# Antibody substitutions against a DUF3194 domain-containing protein

The target is a DUF3194 domain-containing protein from Halobacteria.

Target sequence (residues unprefixed): MPTDDEVVATASEAAEGMIFSRYKRSAVRDLDITVGFEDGILDIDIYLNPPDDADPDPEAVVEEAIQAAESAVDELFADE

Starting Fv (heavy chain H:, light chain L:, each numbered sequentially): VH: QVQLQESGPGLVKPSETLSLTCTVSGFSIDFFASHWVRQAPGKGLEWLGVILSDGGTDYNTPFTSRLTISVDTSKNQFSLKLSSVTAADTAVYYCARQLSTYFDHWGQGTLVTVSS VL: EIVLTQSPDFQSVTPKEKVTITCRASQSVGFNLHWYQQKPDQSPKLLIKHASTSASGIPSRFSGSGSGTDFTLTINSLEAEDAATYYCQQFDDLPVTFGQGTKLEIK

Computed backbone of the complex, before any changes:
């Protein structure tokens, strides 16, 4: 059974990885990923300050990152 | 169980287009970045590019004019096309899934030989 | 582009000895440095993620250390099955790059 710390780290890593698949790390002006896992509920909040004229659209990238985090956590529990 | 498998012709003639497909199971490519990596015989690993589920791509610089990576989310597949191939493109081609900044699962690889 | 340079390129080693492989990055990659093992005719297998965290199912004789530009993979008591080529990989920034590889053979 994964620990709460493992769940949080997994979610944060997957979200961050997805964002930096889209943008160069040096081009991102600010990124804050907050993950909570309490009572079996995963809560992910992402603040992204992307490069000027960002492509792809930053709102879409944030949504992809959240979905990646959720999917990675689901796998963590499925592999028990 | 997470699995990736490459498929496509093992022999391609010079100047033609190399075409491969990666079929995945046990996860949805909607939620992970999908990569192609190759390895020439006796050589090291060379990253080719990445695709995300919306079709966004990034290609390694030497390949930007010849490489196309595409995704079909309804089939849980992504594909590679490399145009104008030469003998230098002979390699084992791998598809791989990104988690965080590493590749946690790889396909078994498929050898593509470029030969007359 | 971040260049990863491994050392040595090749090493012939005796079972039960300690093996150390280094990876040097041309600029800081923080902890975004990962290690893979590749046996002949097989795909790469993740060994160490984020410089020092073992991947699932990896024997405890494998360990990683380092941050920034200088990284080390250690095999603390080599076994015959560890004969393989080892690669470091970074994804601190695109493009993803790999080290040139270190081939280990058993004497």
């Amino acid at each position: 059974m994964p620990t709460d710390d493992e769940v949080v780290a997994t979610a944060s890593e997957a979200a961050e990885g997805m964002i930096f698949s889209r943008y160069k790390r040096s081009a991102v002006r600010d990124l804050d990923i907050t993950v909570g896992f309490e009572d079996g509920i995963l809560d992910i909040d992402i603040y992204l300050n992307p490069p000027d004229d960002a492509d792809p659209d930053p709102e879409a990238v944030v949504e992809e990152a959240i979905q990646a985090a959720e999917s990675a956590v689901d796998e963590l529990f499925a592999d028990e | 169980q997470v699995q990736l498998q490459e498929s496509g012709p093992g022999l391609v003639k010079p100047s033609e287009t190399l075409s491969l497909t990666c079929t995945v199971s046990g996860f949805s490519i909607d939620f992970f970045a999908s990569h192609w990596v190759r390895q020439a015989p006796g050589k090291g690993l060379e990253w080719l590019g990445v695709i995300l589920s919306d079709g966004g791509t990034d290609y390694n610089t030497p390949f930007t004019s010849r490489l196309t990576i595409s995704v079909d989310t309804s089939k849980n597949q992504f594909s590679l096309k490399l145009s104008s191939v030469t003998a230098a493109d002979t390699a084992v081609y791998y598809c791989a899934r990104q988690l965080s900044t590493y590749f946690d699962h790889w396909g078994q690889g498929t050898l593509v030989t470029v030969s007359s | 582009e971040i260049v990863l340079t491994q050392s040595p390129d090749f090493q012939s080693v005796t079972p039960k000895e300690k093996v150390t492989i280094t990876c040097r990055a041309s600029q800081s990659v923080g902890f975004n440095l990962h290690w893979y093992q590749q046996k002949p005719d097989q795909s790469p297998k993740l060994l160490i993620k984020h410089a020092s965290t073992s991947a699932s199912g990896i024997p405890s004789r494998f360990s990683g250390s380092g941050s920034g530009t200088d990284f080390t993979l250690t095999i603390n008591s080599l076994e015959a099955e560890d004969a393989a080529t080892y690669y470091c990989q970074q994804f601190d920034d695109l493009p993803v790059t790999f080290g040139q590889g270190t081939k280990l053979e058993i004497k």

Every structure and binding outcome here is computed rather than measured.

## Round 1

H:Thr101 sits in CDR-H3, its contacts unknown because the starting design has no reliable pose. Could you tell me whether H:Thr101Leu improves affinity?

Prediction: Yes, modelled affinity improves, and this variant becomes the reference, the best design so far and the base for further substitutions. Leucine rests against Arg25, probably reaching the nonpolar stretch of its side chain.

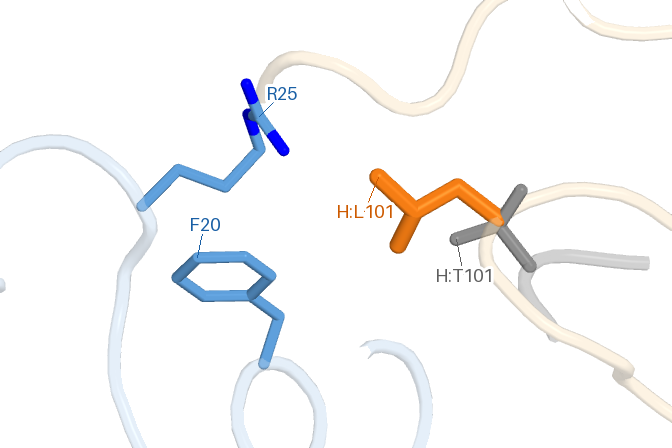
H:Thr101Leu with Phe20 and Arg25, showing the old side chain in gray, the new in orange and target residues in blue. Dashes in these pictures mark polar contacts in a single prediction; the description keeps to bonds found in a majority of the models.

## Round 2

H:Phe27 in CDR-H1 grazes Glu75. Does H:Phe27Ile represent an improvement?

Prediction: No, a regression. Isoleucine brushes Ser71 and Glu75, but H:Phe31 loses Ala68, H:Phe32 loses Ala72, and H:Ser100 loses its backbone hydrogen bond with Glu13. The ring may brace the surrounding loops.

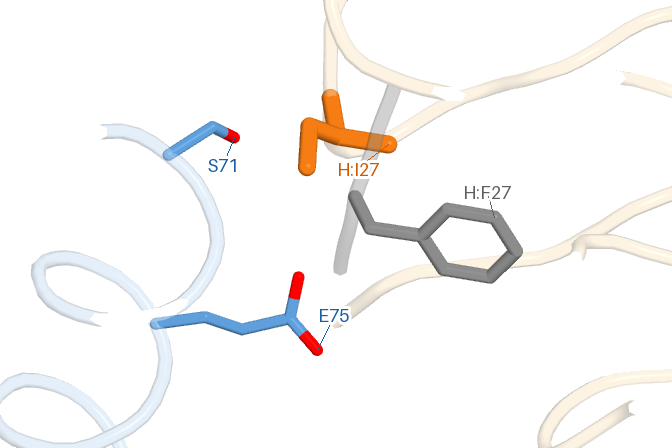
H:Phe27Ile with Ser71 and Glu75.

## Round 3

H:Phe32 in CDR-H1 lies against Ala72. In which direction does H:Phe32Leu push binding?

Prediction: Sharply downward. The antibody can no longer be placed reliably. A broad ring may cover the helix around this small alanine better than leucine can.

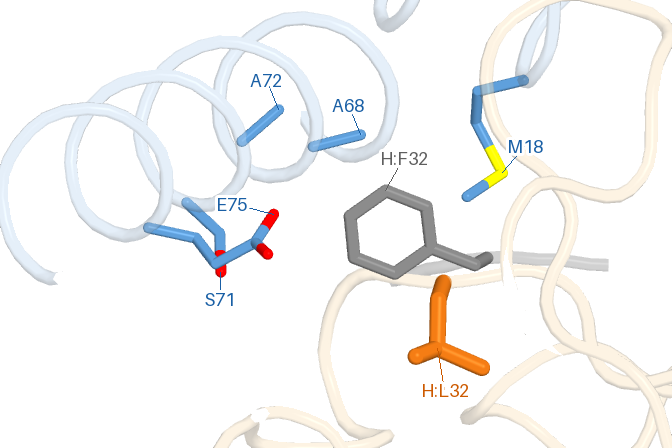
H:Phe32Leu with Met18, Ala68, Ser71, Ala72 and Glu75.

## Round 4

L:Asn32 in CDR-L1 just reaches Arg25. Can you tell me whether L:Asn32Asp affects binding?

Prediction: It doesn't appear to, so the reference stands. Aspartate finds no lasting contact, suggesting that an opposite charge needs more than mere proximity to help.

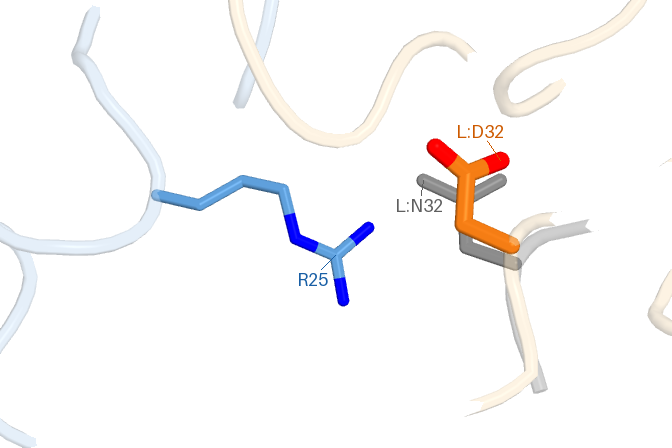
L:Asn32Asp with Arg25.

## Round 5

L:Ser56 in CDR-L2 skims Glu6. Is it true that L:Ser56Thr would leave binding unaffected?

Prediction: Yes, essentially unaffected, and serine stays. Threonine makes no consistent contact, so this position probably lies at the edge of the interface.

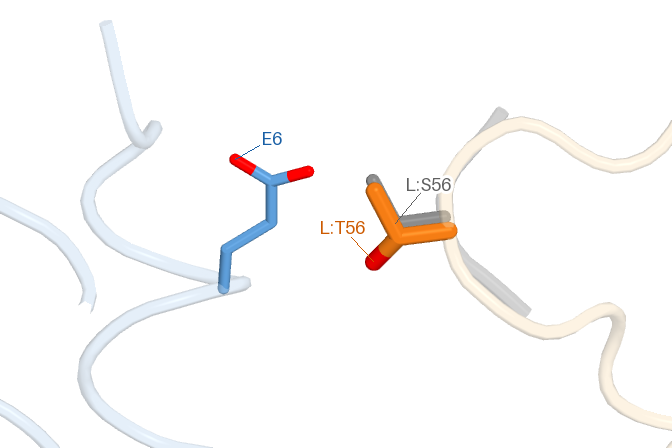
L:Ser56Thr with Glu6.

## Round 6

H:Ser53 in CDR-H2 has no regular partner on the target. Does H:Ser53His do anything to binding at all?

Prediction: Yes, it greatly strengthens computed binding and joins the reference. Histidine hydrogen-bonds to Glu64, apparently spanning a gap too wide for serine.

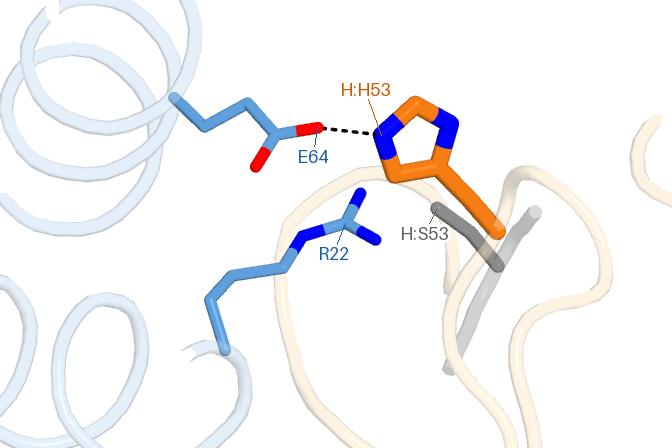
H:Ser53His with Arg22 and Glu64.

## Round 7

H:Arg97 in CDR-H3 forms a salt bridge with Glu75. Could you tell me whether H:Arg97His improves affinity?

Prediction: No, expected affinity drops. Shorter and mostly uncharged, histidine only grazes Glu75. A new hydrogen bond from H:His53 to Arg22 seems too little to replace the bridge.

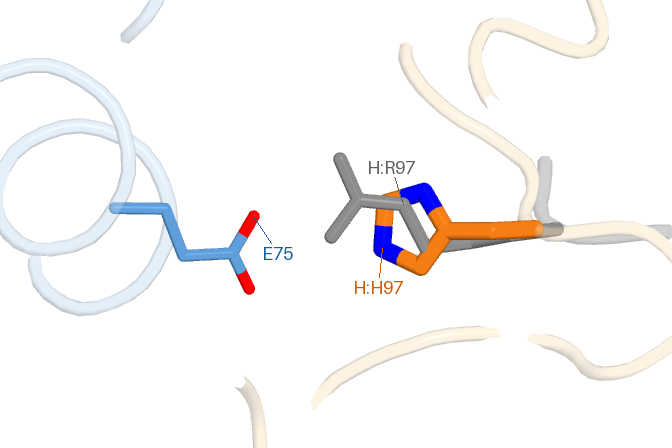
H:Arg97His with Glu75.

## Round 8

H:Phe31 in CDR-H1 covers Gln67, Ala68 and Ser71. Is H:Phe31Thr an improvement?

Prediction: No, a step back. Threonine makes only glancing contact with Met18, Ala68 and Ser71. H:Leu99 and L:His50 lose their interactions with Glu13, and H:Ser100 its hydrogen bond to Glu16, suggesting that the ring steadies the wider interface.

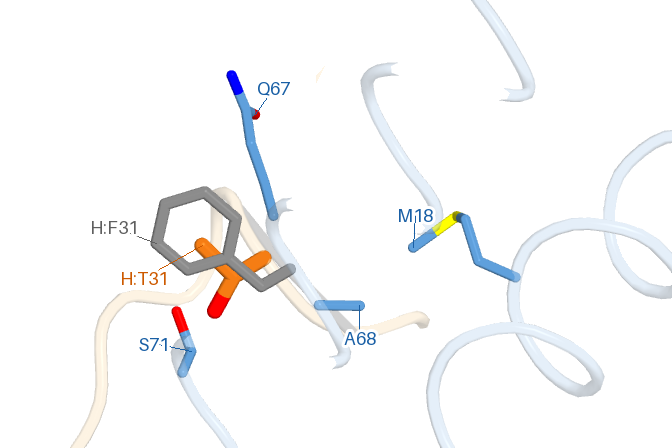
H:Phe31Thr with Met18, Gln67, Ala68 and Ser71.

## Round 9

The reference retains H:Phe31 against Gln67, Ala68 and Ser71. Which way does H:Phe31Ser push binding?

Prediction: Downward. Serine merely brushes those residues and Met18. H:His53 gains packing against Glu64, but L:His50 loses its hydrogen bond to Glu13. A small polar group probably leaves too much of the helix uncovered.

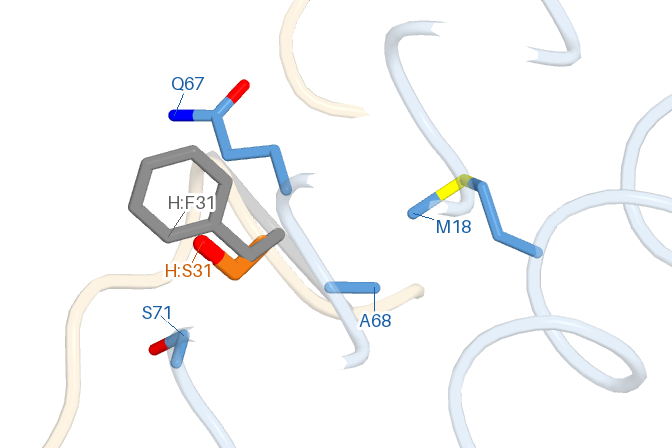
H:Phe31Ser with Met18, Gln67, Ala68 and Ser71.

## Round 10

H:Phe31Gly removes the side chain lying across that same helical patch. Can you tell me whether it affects binding?

Prediction: It seems to: modelled binding weakens greatly. Glycine scarcely reaches Gln67 and Ser71, and the pose shifts. H:Leu101 gains Gly17, but H:Phe32 loses Ala72, H:Leu52 loses Ser21, and H:Leu99 loses Glu13. Added flexibility may compound the loss of the ring.

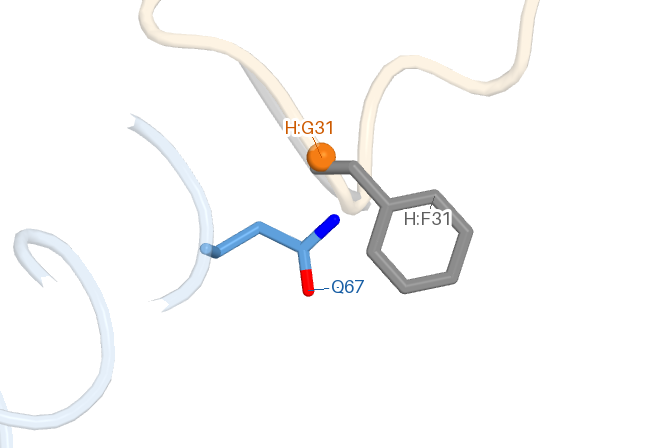
H:Phe31Gly with Gln67, the old binder overlaid on the new pose.

## Round 11

L:Asp92 in CDR-L3 forms a salt bridge with Arg25. Is it true that L:Asp92Glu would leave binding unaffected?

Prediction: Yes, essentially, so aspartate stays. Glutamate keeps the bridge and also leans on Arg25, while H:His53 bonds to Arg22 and L:Lys49 settles against Glu13. These additions bring no evident gain, and the shared negative charge is probably what counts.

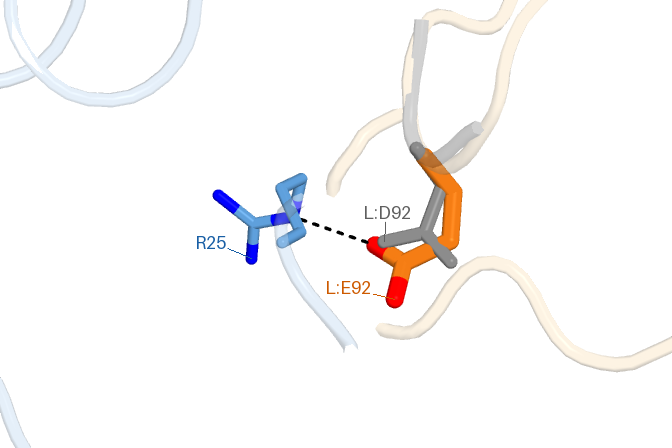
L:Asp92Glu with Arg25.

## Round 12

H:Leu101 in CDR-H3 rests against Arg25. Does H:Leu101Glu do anything to binding?

Prediction: Yes, it weakens it. Glutamate forms a salt bridge with Arg25 but sits near the likewise negative Glu16. L:Asp92 loses its own bridge, and hydrogen bonds from H:Gln98 to Gly17 and L:His50 to Glu13 disappear. Repulsion and competition for Arg25 likely outweigh the new pairing.

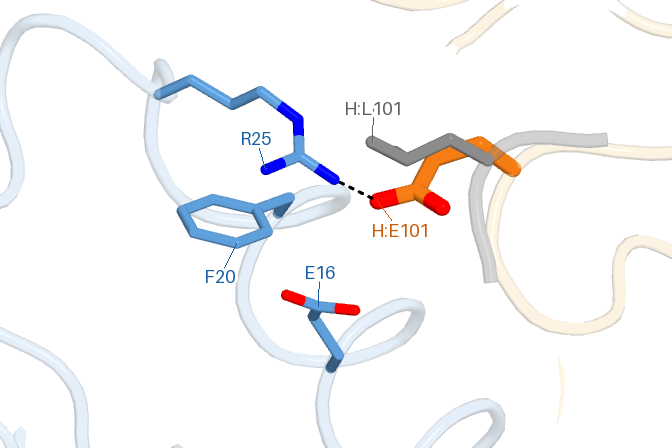
H:Leu101Glu with Glu16, Phe20 and Arg25.

## Round 13

The reference still has H:Leu101 against Arg25. Would you tell me whether H:Leu101Val improves affinity?

Prediction: No, computed affinity drops steeply. Valine holds no stable contact, H:Leu99 loses Glu13, and H:Ser100 loses its bond to Glu16. Like the original threonine, valine is short and branches near the backbone, so being hydrophobic seems insufficient without leucine's reach.

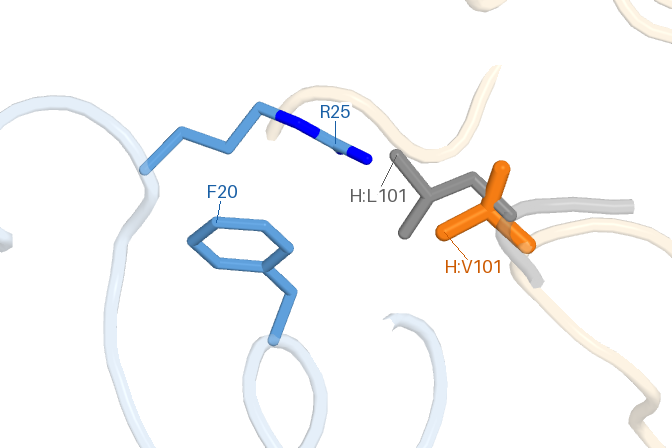
H:Leu101Val with Phe20 and Arg25.

## Round 14

L:Asp92 in CDR-L3 pairs its charge with Arg25. Does L:Asp92Gln represent an improvement?

Prediction: No, a regression. Glutamine only skims Arg25, and H:Gln98 loses its hydrogen bond to the Gly17 backbone. Since similarly sized glutamate is tolerated, the missing charge is the likely cause.

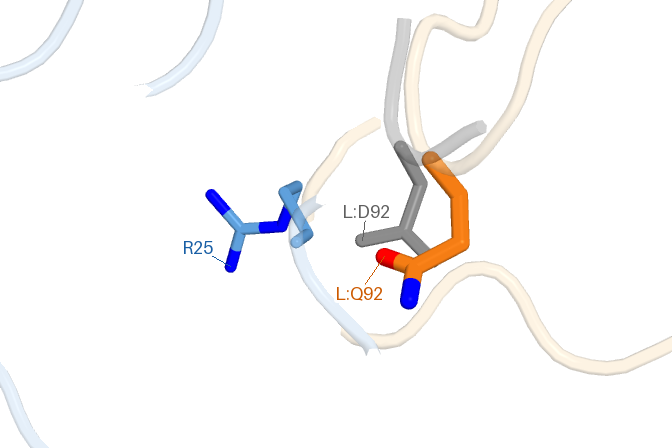
L:Asp92Gln with Arg25.

## Round 15

H:Leu99 in CDR-H3 nestles against Glu13 and Ala14. In which direction does H:Leu99Arg push binding?

Prediction: Far downward. Arginine makes slight contact with Thr10 and Glu75. H:Leu52 gains packing with Met18 and L:His50 with Glu13, but H:Phe31 loses packing with Ala68 and H:Tyr102 with Glu13. H:Ser100 loses its Glu16 bond, and H:Asp104 nears the like-charged Glu75. Despite the acidic neighbours, this spot appears too snug for a long, charged side chain.

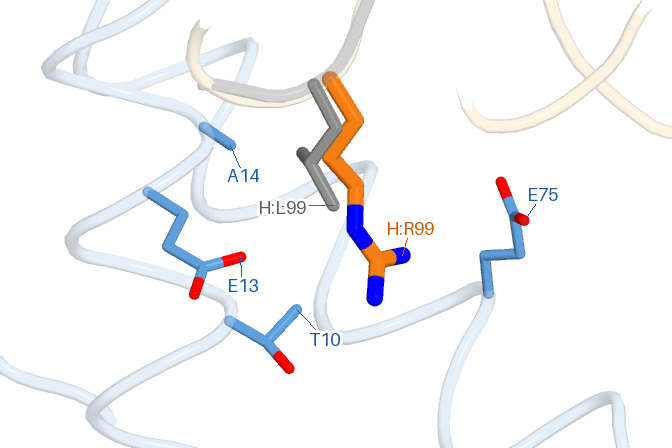
H:Leu99Arg with Thr10, Glu13, Ala14 and Glu75.

## Round 16

H:Gly56 in CDR-H2 makes no lasting target contact. Can you tell me whether H:Gly56Gln affects binding?

Prediction: It seems to: modelled binding improves, and this becomes the reference. Glutamine hydrogen-bonds to Arg22 and the Ser21 backbone. H:His53 also bonds to Arg22, and L:Lys49 gains packing against Glu13. The long polar side chain probably reaches partners unavailable to glycine.

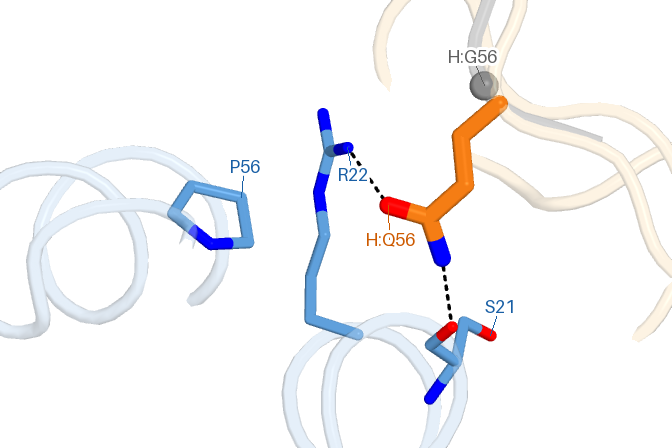
H:Gly56Gln with Ser21, Arg22 and Pro56.

## Round 17

H:Leu99 still lies against Glu13 and Ala14. Is it true that H:Leu99Pro would leave binding unaffected?

Prediction: No, binding is expected to drop sharply. Proline hardly meets either residue. H:Ser100 and L:Asp92 gain hydrogen bonds involving backbone atoms, but H:Phe32 loses Ser71, H:His53 loses Arg22, H:Gln56 loses Ser21, and H:Asp104 approaches Glu75. Proline's rigid ring may distort the loop while filling less space.

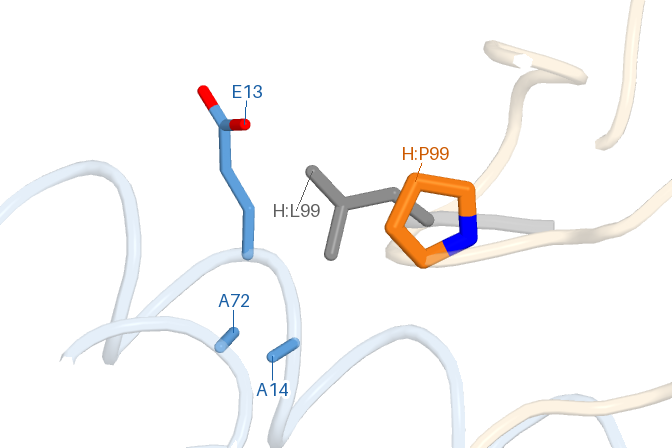
H:Leu99Pro with Glu13, Ala14 and Ala72.

## Which design comes out best?

The best combines H:Thr101Leu, H:Ser53His and H:Gly56Gln. It is predicted to bind far better than the start, with a confidently modelled interface.

Final sequence: VH: QVQLQESGPGLVKPSETLSLTCTVSGFSIDFFASHWVRQAPGKGLEWLGVILHDGQTDYNTPFTSRLTISVDTSKNQFSLKLSSVTAADTAVYYCARQLSLYFDHWGQGTLVTVSS VL: EIVLTQSPDFQSVTPKEKVTITCRASQSVGFNLHWYQQKPDQSPKLLIKHASTSASGIPSRFSGSGSGTDFTLTINSLEAEDAATYYCQQFDDLPVTFGQGTKLEIK

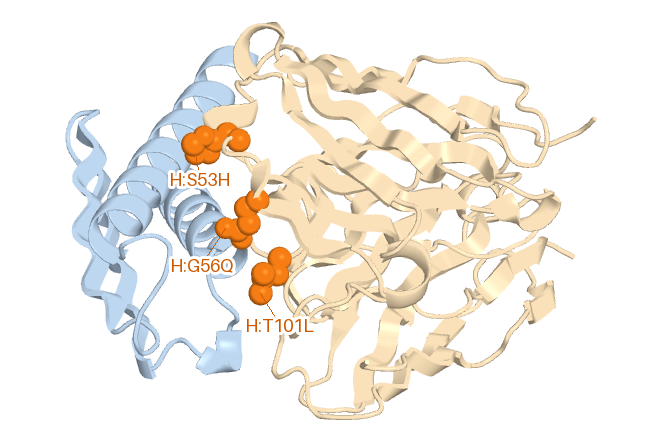
The final complex, with the target pale blue, the binder pale orange and side chains that differ from the start as orange spheres.

## What does this target want from a binder?

The predictions favor aromatic rings at H:Phe31 and H:Phe32 over the helix from Gln67 to Ala72, probably supported by H:Phe27. In CDR-H3 they favor leucine's shape and reach, with H:Leu99 against Glu13 and Ala14, and H:Leu101 against Arg25.

Around this packing, they favor a positive H:Arg97 for Glu75 and a negative L:Asp92, or glutamate there, for Arg25. CDR-H2 does best with polar side chains long enough to hydrogen-bond: H:His53 to Glu64 and Arg22, and H:Gln56 to Ser21 and Arg22.

They disfavor shrinking the rings, neutralizing either salt bridge, replacing H:Leu99 with arginine or proline, and exchanging H:Leu101 for a short branched residue or an acid beside Glu16. The conservative substitutions tried at L:Asn32 and L:Ser56 make little predicted difference.